# Fitting a minibinder to the gamma subunit of sarcosine oxidase

How does a small helical protein grip a surface where greasy side chains lie among charged ones? It has to cover the nonpolar patches closely without stranding any charge away from water. The site in question is a stretch of strands and loops on the gamma subunit of sarcosine oxidase from Alphaproteobacteria.

Target sequence: MLLANHPLLGKIIPGDTASRLSIRAAEDTARFSLRIAPAAVEAAGAAFGSPLPTRIGGLVESGGRAALQLGPDEWMLTAPVAESDGIAESFAALQEPHSLVDTGHREVAILVEGEAAALALRSAIAFDIEAMAVGSGCRTLFDKAQIVLVREDKNRFRIEVWRSFADHVWGLLHAVSREIALGI

Starting binder, 67 residues: SKTLLAQQREKFKSWIKQWRESGFSDNMTALQMYFVALDYAEEYPDQVSDEDIDEHMDWVYDYIANN

Predicted starting complex, target first:
Amino acid sequence: MLLANHPLLGKIIPGDTASRLSIRAAEDTARFSLRIAPAAVEAAGAAFGSPLPTRIGGLVESGGRAALQLGPDEWMLTAPVAESDGIAESFAALQEPHSLVDTGHREVAILVEGEAAALALRSAIAFDIEAMAVGSGCRTLFDKAQIVLVREDKNRFRIEVWRSFADHVWGLLHAVSREIALGI
Amino acid sequence: SKTLLAQQREKFKSWIKQWRESGFSDNMTALQMYFVALDYAEEYPDQVSDEDIDEHMDWVYDYIANN
Repeated sequence: MLLANHPLLGKIIPGDTASRLSIRAAEDTARFSLRIAPAAVEAAGAAFGSPLPTRIGGLVESGGRAALQLGPDEWMLTAPVAESDGIAESFAALQEPHSLVDTGHREVAILVEGEAAALALRSAIAFDIEAMAVGSGCRTLFDKAQIVLVREDKNRFRIEVWRSFADHVWGLLHAVSREIALGI
Repeated sequence: SKTLLAQQREKFKSWIKQWRESGFSDNMTALQMYFVALDYAEEYPDQVSDEDIDEHMDWVYDYIANN
């Protein structure tokens, strides 16, 4: 698949001992925003082919598909790019009222990994990142940019961000990684 | 517009307990309602002004403080 307009294509700040931090653009994925009544969450899981979480902030991953609950009636869905059309078709057949928006062309992901990952994110995110549960996520602000932040593991975070804000977020992460490496 | 954001405020009244039970602080919950207002302003720029968002957020903070 051609990524003709990927703003972060090939960018990486590899981990090193001084920064204890690595930052890279994630491999592209299919992405959807789902809105559906909470009572229909099981039907939505069947249409998605993987269960949806039932607690706001919860993340369920299965078979390369992931669902994050962003609000009482809202989930972010991700899957391998090749599976995008099949997922859209399954939701088109779903009788329960819902809205499914393909957001894959609008967003990119950044992976922030290492012992200093939470420290780096705190430079731009106001809430207590270190207290964030593993396997959870939420919408928040990274400086002035709206993102979805996911804590995938103790020292691994994923940032989902609109392409128009991707360079801004990357630039701030790059600056903070240099500051951490220099001990300032 | 007031109708669009007013509908979201009614949903928030019914959902505030869910946000709290999910471990969101009141400040983080208010931020989610702000993102909702921004989404409506982007999708319906002729119906949702900056003043509408300010009034919406004033209501959200007041509701949280009293409930």

Every structure and binding outcome here comes from computation, and none has been measured.

The binder faces the target with its first two helices and the loop between them. Each round makes changes to the parent sequence, meaning the best design so far. Target residues are always labelled as such, and all others belong to the binder.

## Round 1: K11A/F24A

Problem: K11 in helix 1 grazes target D73, while F24 in the loop rests against target I56 and C138. Does K11A/F24A weaken or strengthen the predicted association?

Solution: It weakens it greatly, leaving no reliable binding pose. Losing the ring's nonpolar cover is a plausible cause, though the two changes cannot be separated.

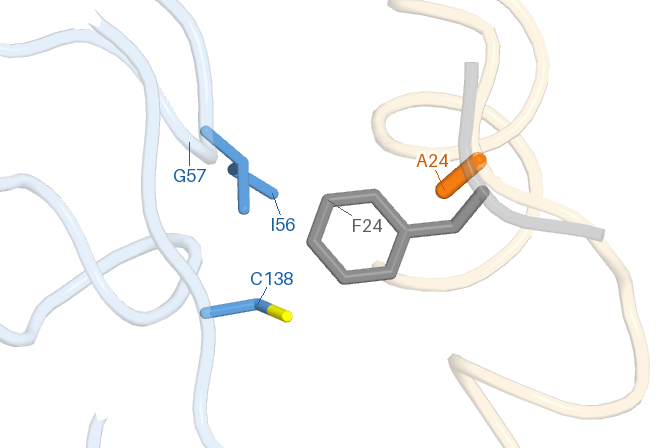
F24A laid onto the parent's pose, with the old side chain gray, the new one orange, and target I56, G57 and C138 blue. Each close-up shows one of several predicted models, with close polar atoms joined by dashes; some don't hold up in repeat predictions, and the text doesn't count them.

## Round 2: F24N/F35V

Problem: F24 covers target I56 and C138, and F35 in helix 2 lies across target R139, T140, L141 and Q146. Is F24N/F35V expected to bind less or more avidly than the parent sequence?

Solution: Far less avidly, with no dependable placement. A polar amide and a short valine probably cannot replace two broad rings.

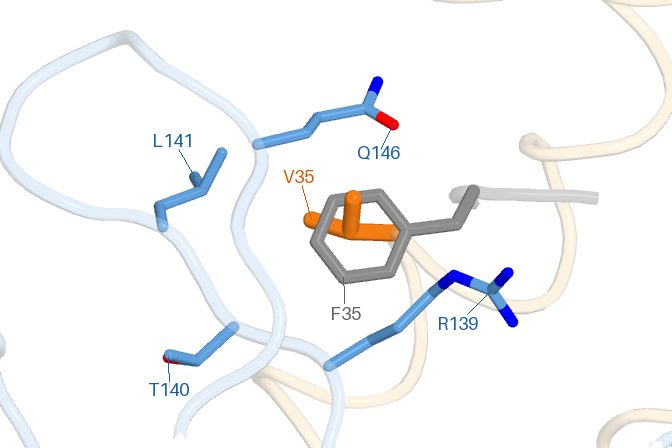
F35V beside target R139, T140, L141 and Q146.

## Round 3: W19R/L31G

Problem: W19 in helix 1 sits against target I56, G71 and P72, and L31 in helix 2 meets target L141. Does W19R/L31G reduce the binder's affinity?

Solution: Yes, predicted affinity falls sharply, and the pose becomes uncertain. Arginine brings charge to a nonpolar patch, while glycine removes a side chain and tends to loosen helices. Either could be responsible.

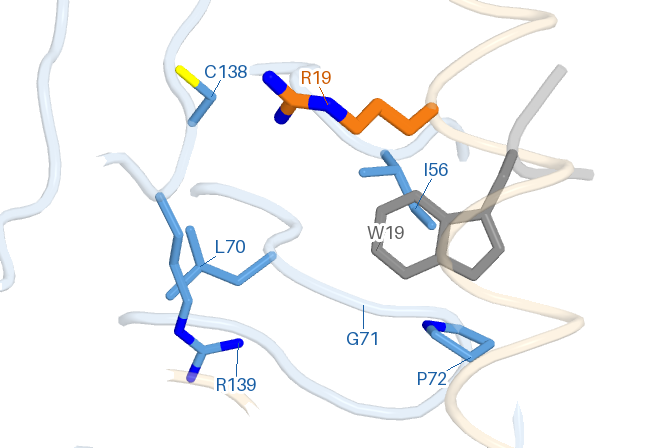
W19R with target I56, L70, G71, P72, C138 and R139.

## Round 4: Q8K

Problem: Q8 in helix 1 has no consistent contact with the target. Does Q8K, which adds a positive charge, confer improved recognition?

Solution: No, modelled recognition is much worse, and no trustworthy pose emerges. The contacts do not explain this loss.

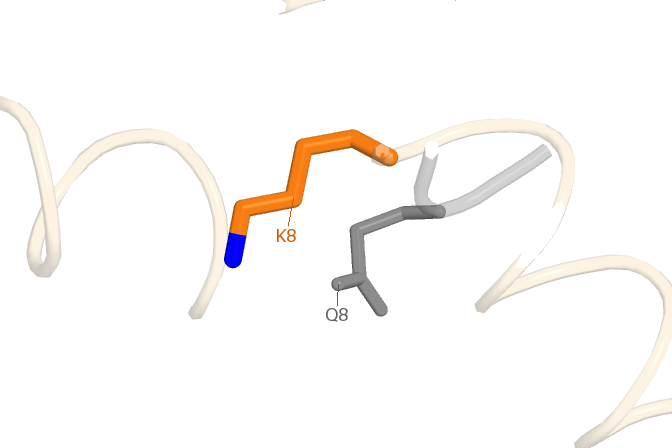
Q8K laid onto the parent's pose, with no target residue near enough to draw.

## Round 5: E21P/F35M

Problem: The backbone of E21 in helix 1 hydrogen-bonds to target R55, and F35 spans the strand surface around target T140. Quick check on E21P/F35M: gain, loss, or wash?

Solution: A large predicted loss, without a settled pose. Proline may distort the helix, and flexible methionine may cover the strands less well than a flat ring.

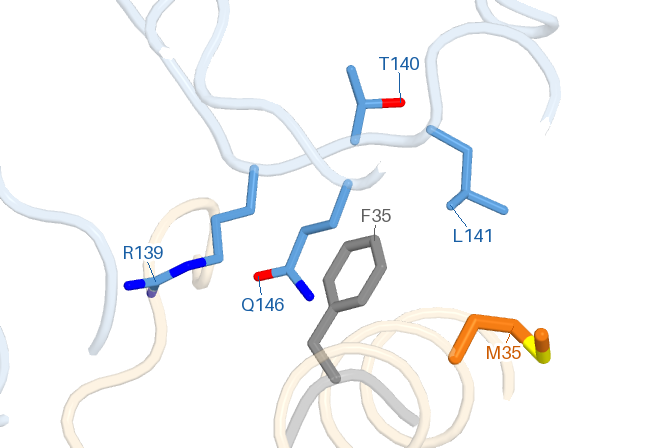
F35M laid onto the parent's pose, beside target R139, T140, L141 and Q146.

## Round 6: K11A/L31E

Problem: K11 brushes target D73, and L31 leans on target L141. Does K11A/L31E weaken or strengthen the computed association?

Solution: It weakens it severely, and the binder cannot be placed with confidence. Burying a carboxylate against leucine is probably costly, although K11A may contribute too.

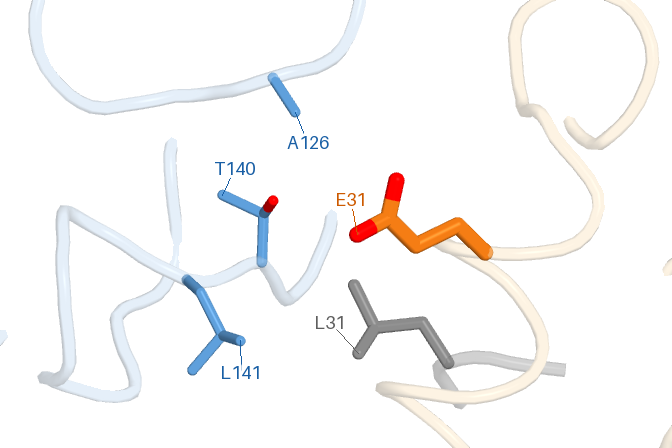
L31E laid onto the parent's pose, near target A126, T140 and L141.

## Round 7: E21I

Problem: E21 reaches target R55 through a backbone hydrogen bond. Is the E21I variant predicted to bind less or more avidly?

Solution: Less avidly. I21 keeps no steady contact, and a new salt bridge between D39 and target R139 does not make up the difference. Glutamate may suit the positive neighborhood of target R55 better, or branched isoleucine may strain the helix.

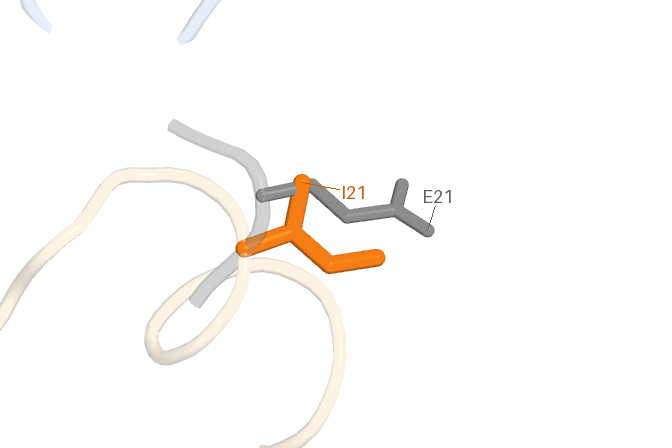
E21I, with no target residue close enough to show.

## Round 8: E21A/S22T

Problem: E21 bonds to target R55, while its helix neighbor S22 touches target I56 and hydrogen-bonds to that residue's backbone. Does E21A/S22T reduce affinity?

Solution: Yes, computed affinity drops steeply, with no convincing pose. Threonine's extra methyl may crowd the target loop, and losing glutamate may also matter, as round 7 suggests.

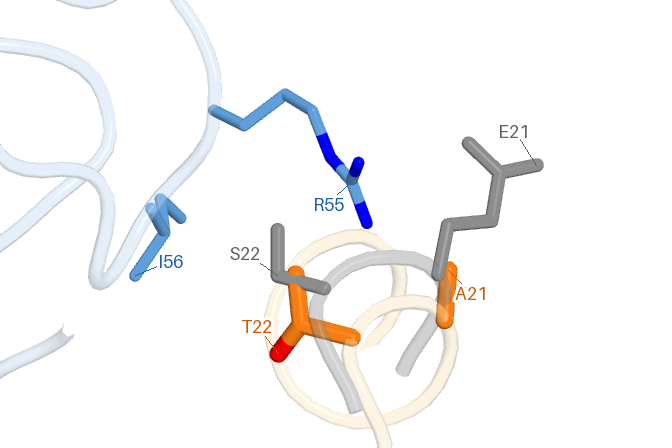
S22T and E21A beside target R55 and I56.

## Round 9: W15F/Q32W

Problem: W15 in helix 1 lies on target P72 and D73, and Q32 in helix 2 hydrogen-bonds to the backbone of target R139. Does W15F/Q32W improve recognition?

Solution: No, predicted recognition worsens greatly, and the placement is unreliable. Swapping a slim hydrogen-bonding amide for bulky tryptophan is a reasonable suspect, but this pair does not isolate it.

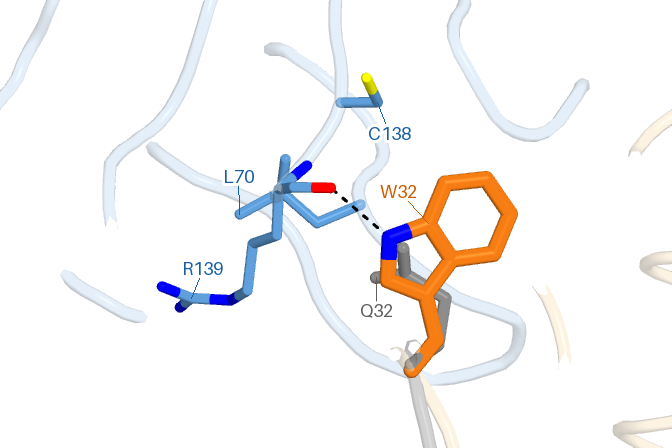
Q32W with target L70, C138 and R139.

## Round 10: W15F/L31M

Problem: W15 contacts target P72 and D73, and L31 contacts target L141. Is W15F/L31M a gain, a loss, or a wash?

Solution: A predicted gain, and it replaces the starting binder as the parent sequence. F15 and M31 keep their predecessors' partners. Elsewhere, D39 forms a salt bridge with target R106, E42 touches that same arginine, and Y40 meets target R35. F24 loses target C138, and M28 loses target F127. The interface seems to resettle, and this round alone cannot credit either change.

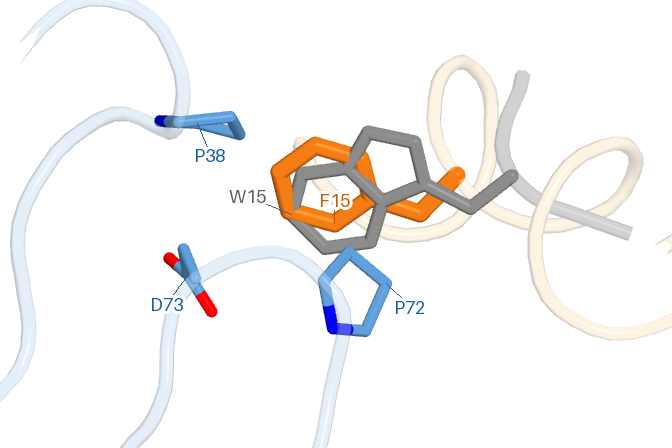
W15F beside target P38, P72 and D73.

## Round 11: F35H

Problem: F35 still covers target R139, T140, L141 and Q146. Does F35H weaken or strengthen the modelled association?

Solution: It weakens it drastically, leaving no credible pose. Histidine is also a flat ring, but smaller and more polar, so this position probably needs nonpolar area as well as shape.

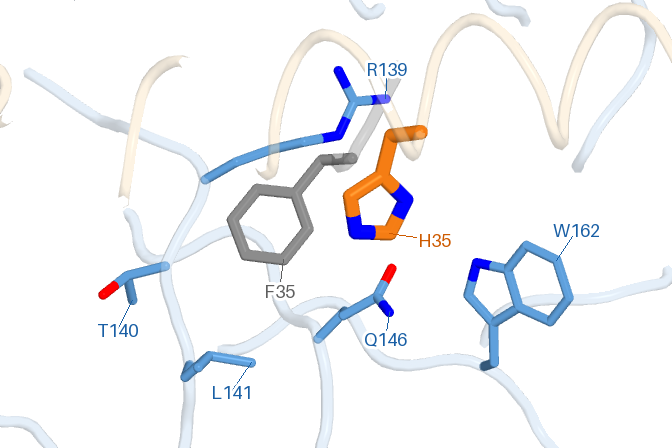
F35H with target R139, T140, L141, Q146 and W162.

## Round 12: M31L

Problem: M31 rests on target L141. With F15 still in place, is M31L expected to bind less or more avidly than the parent sequence?

Solution: Less avidly, so M31 stays. Leucine still touches target L141, which suggests a difference in fit: unbranched methionine can reach farther and bend to follow a surface.

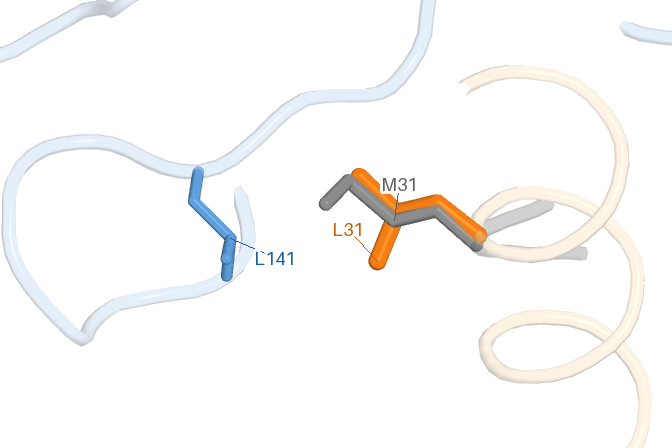
M31L next to target L141.

## Round 13: W19V

Problem: W19 stretches over target I56, G71 and P72. Does W19V reduce affinity?

Solution: Yes, predicted affinity decreases greatly. The binder takes a different pose, in which V19 only skims target I56. Being nonpolar is apparently not enough, as valine lacks the breadth to span this patch.

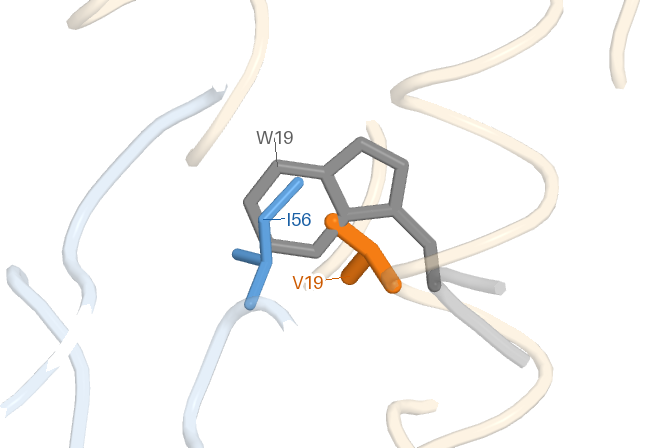
W19V near target I56, with the parent binder laid onto the variant's pose.

## Round 14: F15W

Problem: F15 sits on target P72 and D73. With M31 in place, does F15W confer improved recognition?

Solution: Yes, computed recognition improves, and this becomes the parent sequence. W15 has the same partners, while F24 regains target C138, M28 regains target F127, and M31 adds target T140. The salt bridges from K11 to target D73 and from D39 to target R106 disappear, as does Q18's contact with target I56.

The larger ring may seat the binder so that better packing outweighs those losses. This result also points to L31M as the source of the gain in round 10.

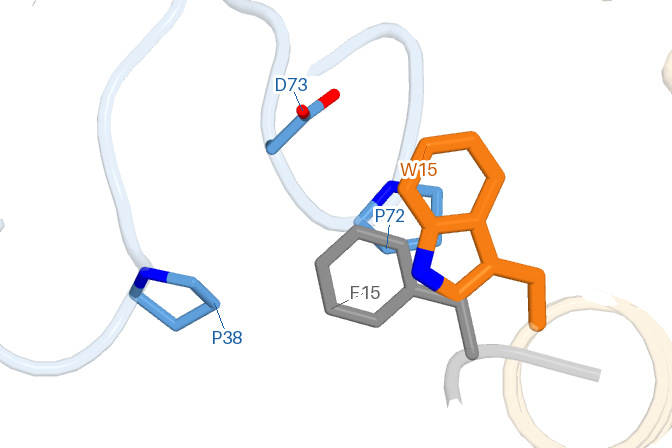
F15W beside target P38, P72 and D73.

## Round 15: W19G/F35L

Problem: W19 covers target I56, G71 and P72, and F35 covers target R139, T140, L141 and Q146. Quick check on W19G/F35L: gain, loss, or wash?

Solution: A large predicted loss. G19 has no stable contact, and L35 keeps its other partners but misses target L141. The pose shifts, bringing K11 and F12 onto target P72 and W15 onto target I56. Meanwhile W15 leaves target D73, Q18 leaves target P72, and F24 leaves target I56. Helix 1 may be sliding into the space tryptophan vacates.

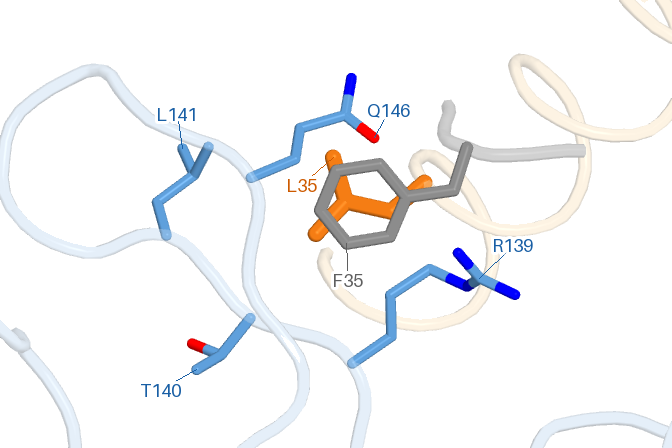
F35L with target R139, T140, L141 and Q146.

## Round 16: F24M/E43Y

Problem: F24 presses against target I56 and C138, while E43 in helix 2 has no regular partner on the target. Does F24M/E43Y weaken or strengthen the predicted association?

Solution: Neither, to any clear degree, so the parent sequence stays. M24 grazes target C138, Y43 grazes target V101, and W19 gains a hydrogen bond to the backbone of target L70. Methionine may be an adequate substitute, or small gains may offset its looser packing.

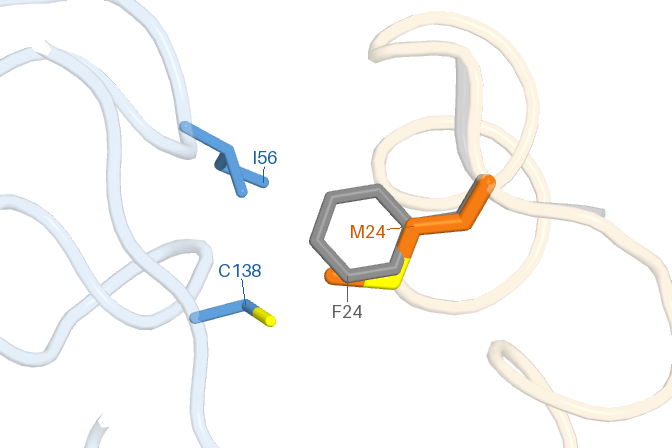
F24M beside target I56 and C138.

## The final design: L31M

The best design is the one from round 14: SKTLLAQQREKFKSWIKQWRESGFSDNMTAMQMYFVALDYAEEYPDQVSDEDIDEHMDWVYDYIANN

It differs from the start only by L31M, yet it is predicted to bind far better, with a confidently modelled interface.

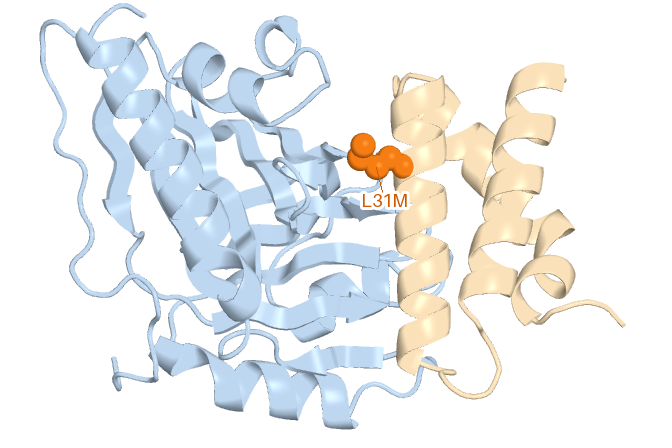
The whole final complex, with the target pale blue, the binder pale orange, and the side chain from L31M as orange spheres.

## What this target wants from a binder

On helix 1, the predictions favor two broad aromatic side chains: W19 across target I56, G71 and P72, and W15 on target P72 and D73. Phenylalanine is workable at position 15, but tryptophan does better alongside M31. In the loop, F24 covers target I56 and C138, and methionine is tolerated there, at least together with E43Y.

On helix 2, they favor flexible, nonpolar methionine over leucine at position 31, against target T140 and L141, and a nonpolar ring at position 35 over the same strand surface. M28 meets target F127, Q32 bonds to the backbone of target R139, and D39 pairs with target R35 while lying near the like charge of target E74. None of those three binder residues is tested alone.

The predictions argue against shrinking W19, giving position 35 a more polar ring, and making either Q8K or E21I. Less certainly, because they appear only in paired changes, they disfavor glycine or glutamate at position 31, small side chains at 24, threonine at 22 and tryptophan at 32. Overall, they reward close nonpolar coverage more consistently than added salt bridges.